# A minibinder for a rosid RNase III domain-containing protein

The target is an RNase III domain-containing protein from rosids, possibly a single domain of it. The site combines helical surfaces with an exposed strand edge, bordered by charged side chains.

Target sequence: MASSQISNADAESLLPHELTLISLEDKDKTNGSGSGSGPLITSTDPDQPLEMVEKILNYEFKDKSLLLEAFTDTSYGEDFSNERLEFFGDTILDMVITIDIFYSYPKESPGSMTNLRAVNVDTEKLARVAVKHNLYRFLRHKKPFLDNQIQEFVEAIEKNPTLHSRGLVKVPKSLANIVESTIGALFMDCKSIETVWKVIKPLLEPIIPLDKLETHPVTELYEMCQKRNLKLKAKDTWKENKAYSFFVKDKLVGRGEHLIKKETARNCAAKDAIAKFSTFFGDL

Starting binder, 86 residues: RRRRRDRAEEAQEDEFMAPIILGLLDGTIEFPEEDVREVFGGDPELERVLRRLSPEQRERIYERVEEARSPREAVRIFLAELRALL

The two are predicted to dock like this:
């Protein structure tokens, strides 16, 4: 029953037994040295990894315990975690992005602005930010597969160099969480929306503009079929084999699989059909 | 965290619903029953109204839905048009 909470002013100095020494220098080499992929924040010098994060942010925290908390996943086993800062930062992020969209698109409808905001603050966008700016290297966690999931995500977004895949890549939520918790920590430290925006705007760039928002793959497939008077039948077998399929005249034209979400399997099936479209309908 | 998860899932659901609605209106794509049911929130009266739309009503509703600036607006317009015909 270790229920005592560590004050923000003293969190860094009071956590020596929860910190593990890890390497900070090998970003462009394998993280697969096995035992070396633990958290970057250590009990021997917890301030040095936090100073690296402050350099990335171009912001110096008055209360560094906020930043330590922001980078501590629930799995790490501390009496605190980034969940509360994530909750708070989610609202602040929504606000600053809404303000940016409102001024950037003064004639757009609320519905249009809502959709644009969604892709600029969703899990994939924020996870891309965490990877681009190396924030994930400072996350304290003990999730057994998270480092592999991060590597898979990095490889997936390199193969799809768009600003957003619109749900086609599997995203580790922990990466998005630390971006939101960092925003929460920033506000708690400075109490200024303006300062938060100045700090995080460079990290969020490029903000996905309305004219670069890619069409949803099912919408694109619909439009391709409509233009050619093709009738498409969707078949949902996800409960049986985790798949979703599209057919024309009983011929399979696209198939997608996803172990966790039917919606992702459906999106993958649509993307598969689009990619093979000229094979079935252009040269055939 | 529930609020973050709900927002991400909500955005993906809205983007899916627009092609379902357009496909229902013009018959380009036949979607599974569960996907169709999601559009109506389980309200069979709205589904019955859709089935009884005249060709003129279908064309009018299609044009309004197609002009929507977002998937969420498309769903809202579609449901509002059907409710007006109850």
């Amino acid at each position: 029953m270790a229920s005592s909470q560590i004050s923000n002013a003293d969190a860094e100095s009071l956590l020596p037994h929860e910190l593990t020494l890890i390497s900070l220098e090998d970003k462009d080499k394998t993280n697969g040295s096995g035992s070396g992929s633990g958290p970057l924040i250590t009990s021997t010098d917890p301030d040095q990894p936090l100073e690296m994060v402050e350099k990335i942010l171009n912001y110096e925290f008055k209360d560094k315990s906020l930043l330590l908390e922001a980078f501590t996943d629930t799995s790490y086993g501390e009496d605190f975690s980034n969940e509360r800062l994530e909750f708070f930062g989610d609202t602040i992020l929504d606000m600053v992005i809404t303000i940016d969209i409102f001024y950037s698109y003064p004639k757009e409808s609320p519905g249009s602005m809502t959709n644009l905001r969604a892709v600029n603050v969703d899990t994939e966008k924020l996870a891309r930010v965490a990877v681009k700016h190396n924030l994930y290297r400072f996350l304290r966690h003990k999730k057994p597969f998270l480092d592999n999931q991060i590597q898979e995500f990095v490889e997936a977004i390199e193969k799809n160099p768009t600003l957003h895949s619109r749900g086609l890549v599997k995203v580790p939520k922990s990466l998005a969480n630390i971006v939101e918790s960092t925003i929460g920590a920033l506000f708690m430290d400075c109490k200024s929306i303006e300062t938060v925006w100045k700090v995080i705007k460079p990290l969020l760039e490029p903000i996905i503009p309305l004219d670069k928002l890619e069409t949803h793959p099912v919408t694109e497939l619909y439009e391709m079929c409509q233009k050619r008077n093709l009738k498409l039948k969707a078949k949902d077998t996800w409960k049986e084999n985790k798949a979703y399929s599209f057919f024309v005249k009983d011929k399979l034209v696209g198939r997608g699989e996803h172990l966790i979400k039917k919606e992702t399997a459906r999106n993958c099936a649509a993307k598969d059909a689009i990619a093979k479209f000229s094979t079935f309908f252009g040269d055939l | 965290r529930r609020r973050r998860r709900d927002r991400a899932e909500e955005a993906q659901e809205d983007e899916f619903m627009a092609p379902i609605i357009l496909g229902l209106l013009d018959g380009t794509i036949e979607f599974p029953e569960e996907d169709v049911r999601e559009v109506f929130g389980g309200d069979p009266e709205l589904e019955r109204v859709l089935r009884r739309l005249s060709p003129e009503q279908r064309e009018r509703i299609y044009e309004r839905v197609e002009e929507a600036r977002s998937p969420r607006e498309a769903v809202r317009i579609f449901l509002a048009e059907l409710r007006a015909l109850l």

The binder's first helix initially runs from an acidic patch around target Asp90 toward target Val218 and Tyr222. The following loop pairs with the target backbone at Leu232 and Ala234, and the second helix faces target Lys262 and Arg266. All structures and binding outcomes here are computed, not measured. Each design is made from the best so far, called the reference, and compared with it.

1. The E15L and L22V variant is predicted to lose much of its affinity for the target. In the reference, binder Glu15 forms a salt bridge with target Arg166 and rests against His216, while binder Leu22 lies on target Tyr222. The variant has no reliable placement. A shorter valine may fail to reach the tyrosine ring, but the paired edits leave the cause open.

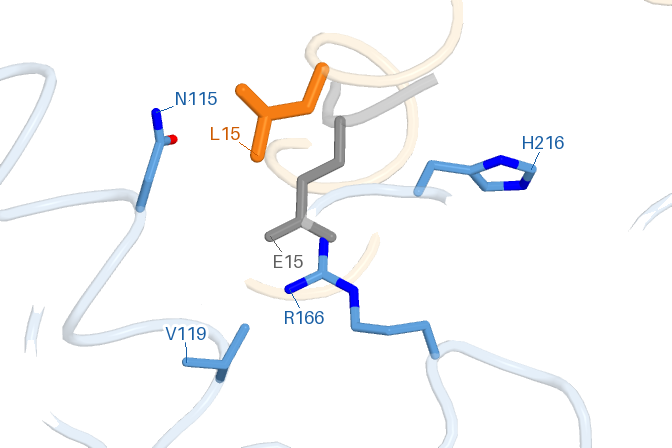
E15L is shown near target Arg166 and His216, with the old side chain gray, the new one orange and target residues blue. In every panel, a dashed line is a polar contact in that particular model; some don't hold up in repeat predictions, and the text doesn't count them.

2. Introducing S70N into the binder leaves its predicted affinity about the same. Ser70, in a binder loop, touches target Gly111, whereas asparagine finds no lasting partner. That contact appears dispensable, and the reference stays.

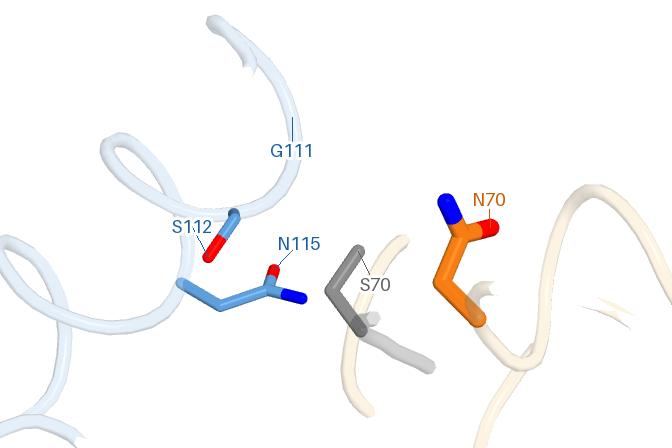
S70N is shown with target Gly111, Ser112 and Asn115.

3. For the R1Y and R7K variant, modelled affinity holds steady. Binder Arg1 gives up a salt bridge with target Asp90 and packing against Phe87, and the tyrosine only grazes the surface. Binder Arg7 bridges to target Asp90 and Asp94, while lysine instead sits near the positive target Arg117. Binder Asp26 also loses its hydrogen bond to target Gln226. These amino-terminal salt bridges seem to contribute little, and neither edit is kept.

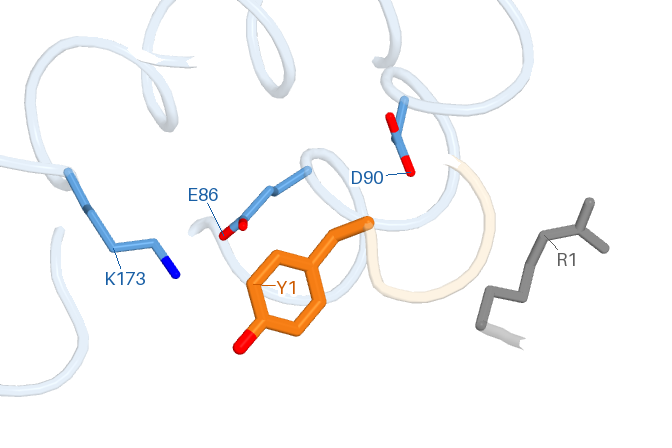
R1Y is shown with target Glu86, Asp90 and Lys173, the old binder overlaid on the new pose.

4. The predicted affinity conferred by R3K and D35N trails that of the reference by a wide margin. Binder Arg3 only brushes target Asp90 and Thr91. Asp35, on the binder's second helix, hydrogen-bonds to target Tyr244 and pairs with Lys262 and Arg266. No dependable complex emerges. Removing the negative charge from this basic patch is the likelier cause, though it is not tested alone.

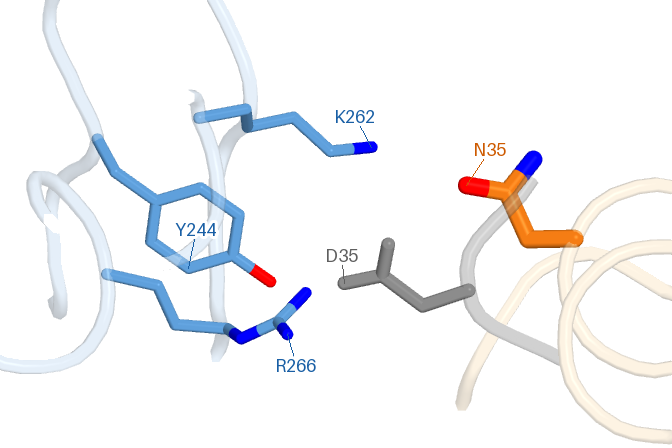
D35N is laid onto the earlier pose beside target Tyr244, Lys262 and Arg266.

5. In the modelled complex, D26E is a strongly affinity-reducing change. Asp26, near the end of the binder's first helix, lies against target Tyr222 and hydrogen-bonds to it and to Gln226. With glutamate, the binder's position becomes uncertain. The charge is unchanged, so the extra methylene probably carries the carboxylate beyond the geometry this spot allows.

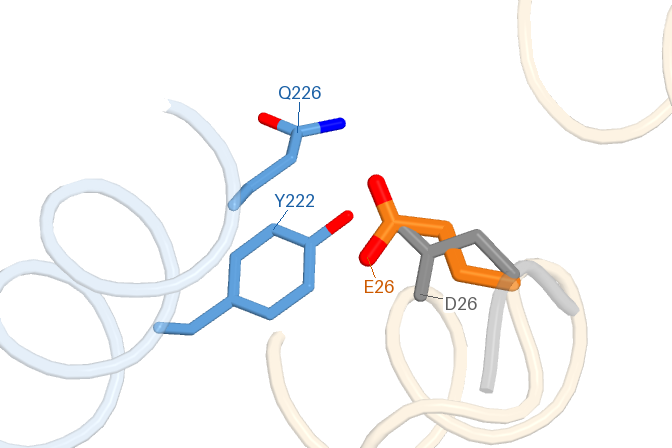
D26E is laid onto the earlier pose beside target Tyr222 and Gln226.

6. The R4Y and L22E variant is expected to bind far more weakly. Binder Arg4 forms a salt bridge with target Glu180 and hydrogen-bonds to the backbone of Val121 and Asp122, while binder Leu22 covers target Tyr222. The variant cannot be placed with confidence. Putting a charge against the aromatic ring is plausibly costly, although this design does not separate the edits.

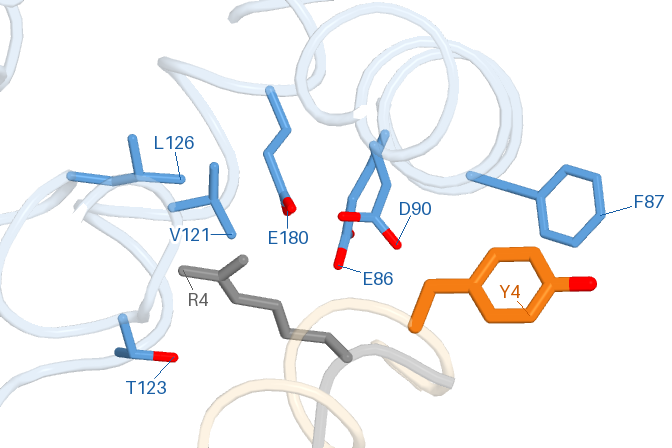
R4Y is shown with target Phe87, Asp90, Val121 and Glu180.

7. Introducing P19Y and T28F sharply lowers predicted affinity. Binder Pro19 sits against target Val218 and Thr219. Binder Thr28 fits among target Tyr222, Cys225 and Gln226 while its backbone pairs with Leu232. Either aromatic replacement could crowd these close contacts, but there is no trustworthy pose to show which.

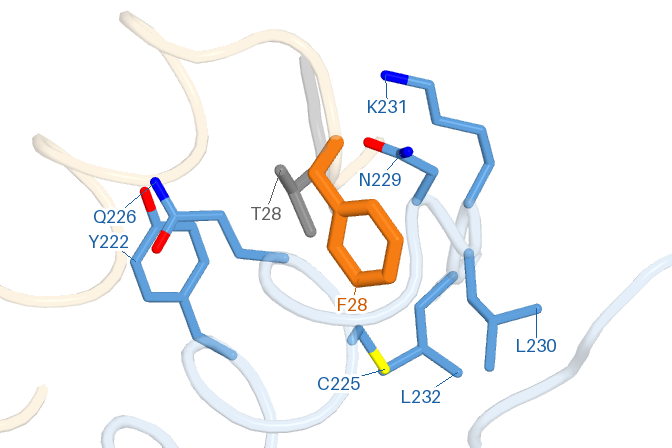
T28F is laid onto the earlier pose among target Tyr222, Cys225, Gln226 and Leu232.

8. For the P19Y and P32M variant, computed affinity declines steeply. Besides enlarging position 19, it replaces the binder loop proline that lies over target Ala234, Lys235, Asp236 and Tyr244. The bound arrangement is unresolved. The repeated loss casts suspicion on binder Tyr19, though methionine could also loosen a loop that proline holds rigid.

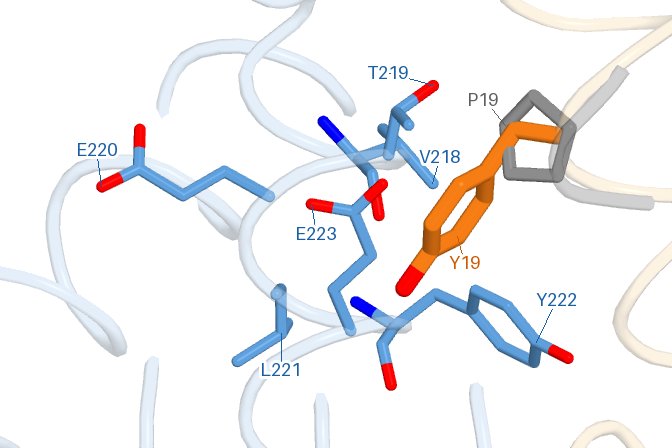
P19Y is laid onto the earlier pose beside target Val218, Thr219 and Tyr222.

9. The affinity predicted for R3G and T28S trails that of the reference, a plain loss rather than a collapse. No convincing pose results. Serine lacks the methyl group of binder Thr28, which may help fill the space by target Tyr222 and Cys225. Glycine replaces an arginine that hardly meets the target, but could destabilize the binder's helix. The starting design remains the reference.

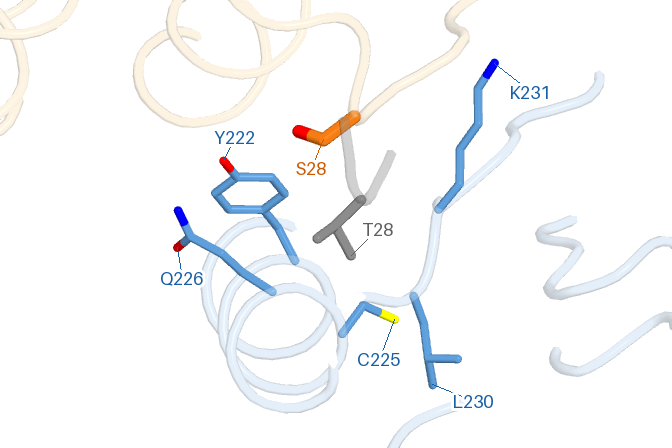
T28S is shown with target Tyr222, Cys225 and Gln226.

10. For the binder in complex with the target, Q12D is predicted to be an affinity-enhancing change. Binder Gln12, in the first helix, skims target Gly167 and His216, and aspartate makes no consistent contact. The pose shifts, and binder Arg1 and Arg4 lose their salt bridges to target Asp90 and Glu180, respectively. The contacts do not explain the gain. Q12D is carried forward in the new reference.

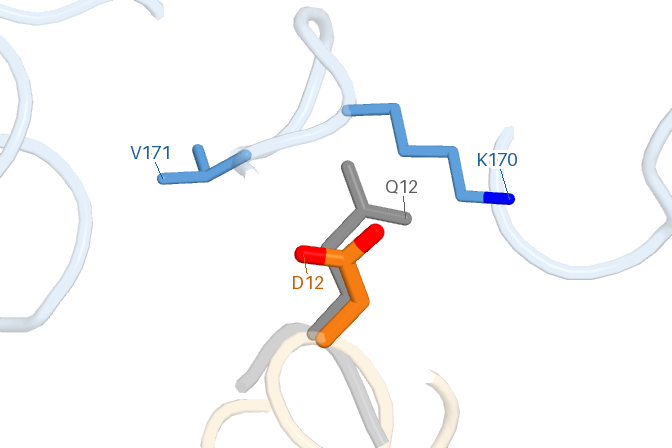
Q12D is shown near target Lys170 and Val171, the old binder overlaid on the new pose.

11. The E34K variant is predicted to lose a great deal of affinity. Binder Glu34 lies close to the negative target Asp236, so reversing its charge might look helpful, yet the variant has no reliable pose. Target Lys262, which pairs with this glutamate in the starting design, may repel the lysine. The edit is dropped.

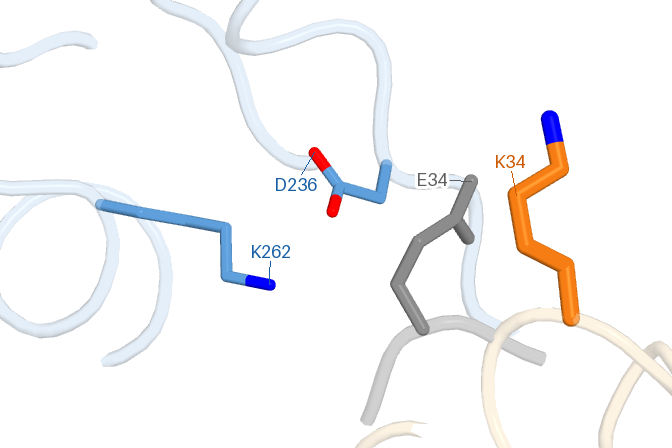
E34K is laid onto the earlier pose beside target Asp236 and Lys262.

12. Introducing R4Y and Y62W roughly preserves modelled affinity. Binder Arg4, now paired with target Asp73, becomes a tyrosine resting on target Asp90. On the binder's fourth helix, tryptophan retains Tyr62's hydrogen bond to target Tyr222 but not the one to Gln226. Neither edit is kept. Tolerance of R4Y points toward L22E as the problem in design 6, although the reference has since changed.

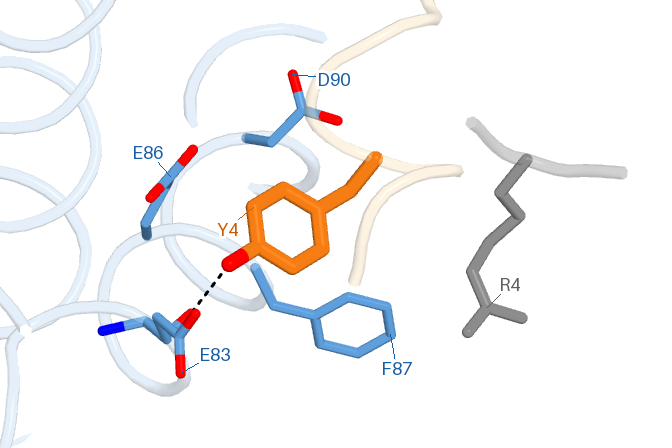
R4Y is shown with target Glu86, Phe87 and Asp90, the old binder overlaid on the new pose.

13. For the A8S and E15Q variant, predicted affinity improves. Binder Ala8 scarcely reaches target Lys173, whereas serine packs against target Asp122 and hydrogen-bonds to it. Binder Glu15 sits near that same acid in the reference, while neutral glutamine settles on target His216. The pose shifts, and binder Arg4 gains salt bridges with target Asp90 and Glu180. Added bonding and relieved repulsion could each help. Both edits enter the reference.

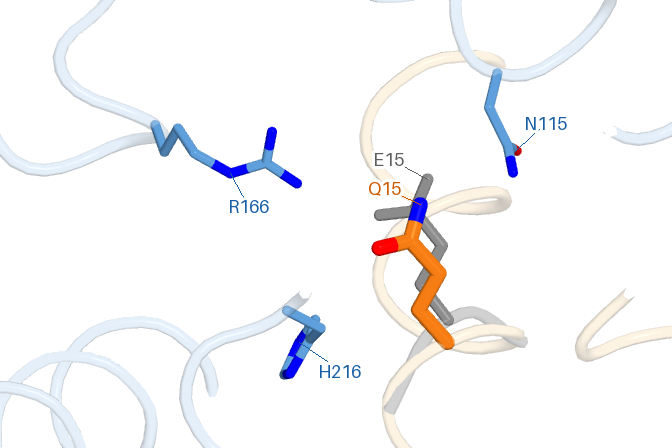
E15Q is shown with target Asn115, Arg166 and His216, the old binder overlaid on the new pose.

14. The computed affinity conferred by D35E about equals that of the reference. Binder Glu35 preserves the hydrogen bond to target Tyr244 and the salt bridges with Lys262 and Arg266, and adds packing on Tyr244. Read alongside design 4, this suggests that charge matters more than length here. The reference keeps Asp35.

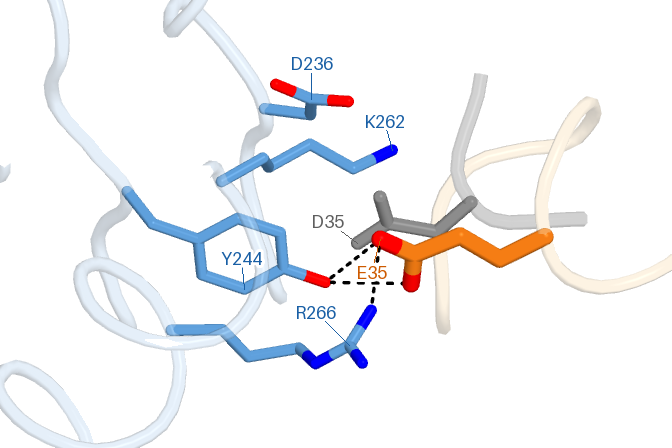
D35E is shown with target Asp236, Tyr244, Lys262 and Arg266.

15. In the modelled complex, D6S with P19V is an affinity-enhancing change. Binder position 6 has no stable target contact before or after. Binder Val19 meets target Val218, Thr219 and Tyr222, as proline does, but restores a backbone amide hydrogen that may steady the helix. Binder Asp12 and Glu13 gain salt bridges with target Arg266, while binder Arg4 loses its bridges and Ser8 its hydrogen bond. Valine is a plausible contributor, but neither edit is isolated. Both are carried forward.

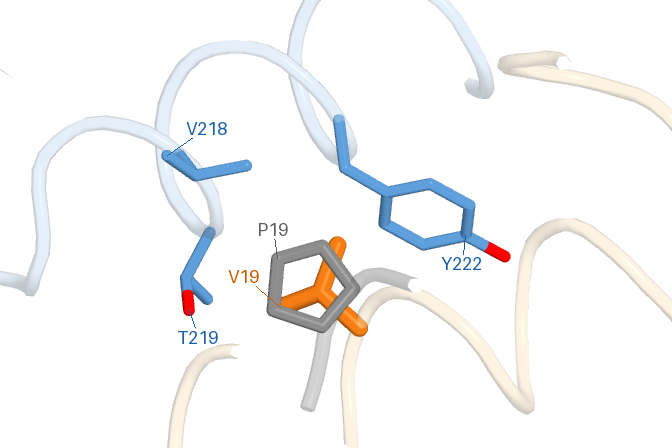
P19V is shown against target Val218, Thr219 and Tyr222.

16. The F16D variant is expected to keep about the affinity of the reference. Binder Phe16 lies on target Val218 and Arg266. Aspartate gives up Val218, but forms a salt bridge with Arg266 and a hydrogen bond to target His216. As the pose shifts, binder Asp35 regains its bridge to Arg266, while binder Asp12 loses its bonds to target His216, Arg266 and Asn267. Gains and losses seem to cancel, and Phe16 stays.

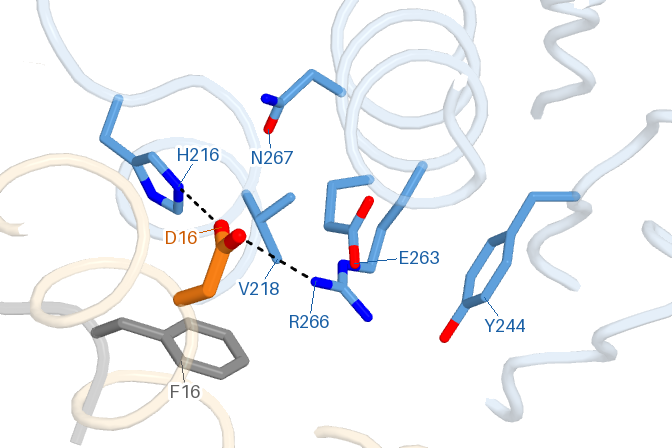
F16D is shown with target His216, Val218, Arg266 and Asn267.

17. Introducing Q15E and P44D leaves predicted affinity essentially unchanged. Binder Glu15 still rests on target His216 and adds a hydrogen bond to Thr219. Position 44, in the binder's third helix, has no persistent target contact with either residue. Glutamine thus appears unnecessary at position 15 in this setting. Neither edit is adopted.

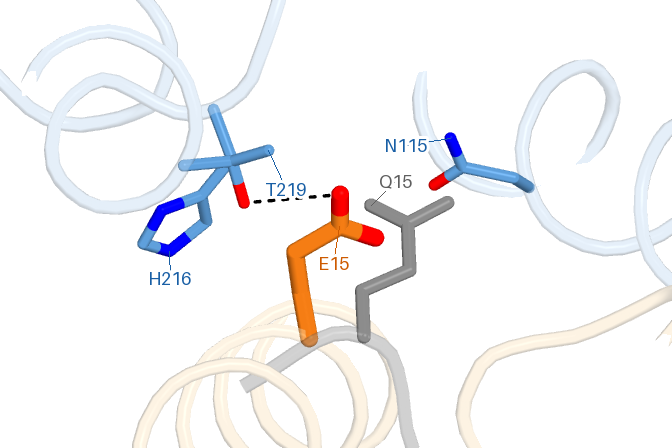
Q15E is shown with target Asn115, His216 and Thr219.

The best overall is design 15, which carries D6S, A8S, Q12D, E15Q and P19V. Its predicted binding is far better than that of the starting design, and its interface is modelled with confidence.

Final binder: RRRRRSRSEEADEDQFMAVIILGLLDGTIEFPEEDVREVFGGDPELERVLRRLSPEQRERIYERVEEARSPREAVRIFLAELRALL

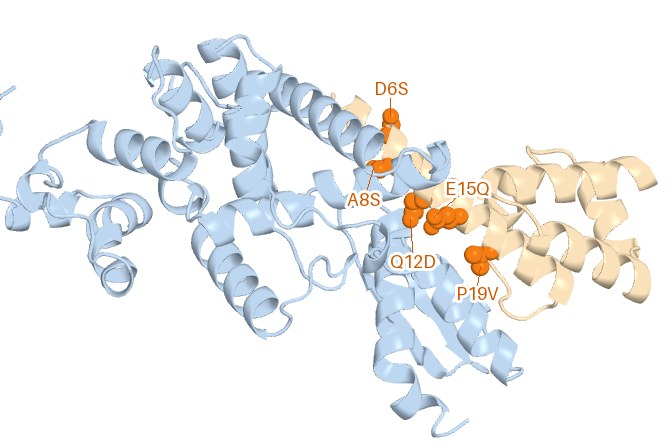
The final complex shows the target in pale blue and the binder in pale orange, with side chains that differ from the start as orange spheres.

The predictions favor a close fit around target Val218 and Tyr222. On the binder, that means compact valine at 19, leucine at 22, threonine at 28 and, most clearly, short aspartate at 26. Position 62 accepts tyrosine or tryptophan as a hydrogen-bonding partner for target Tyr222. The binder loop from Thr28 to Pro32 appears worth preserving for its hydrophobic packing and its backbone pairing with target Leu232 and Ala234.

They also favor binder acids facing target Lys262 and Arg266: aspartate at 12, glutamate at 34, and either acid at 35. Binder position 15 accepts glutamine or glutamate, and 16 accepts phenylalanine or aspartate, while the amino-terminal salt bridges seem expendable. The clearest things to avoid are a longer acid at 26 and lysine at 34. Paired edits also argue, less firmly, against aromatic bulk at 19 or 28, a smaller or charged residue at 22, and neutralizing 35.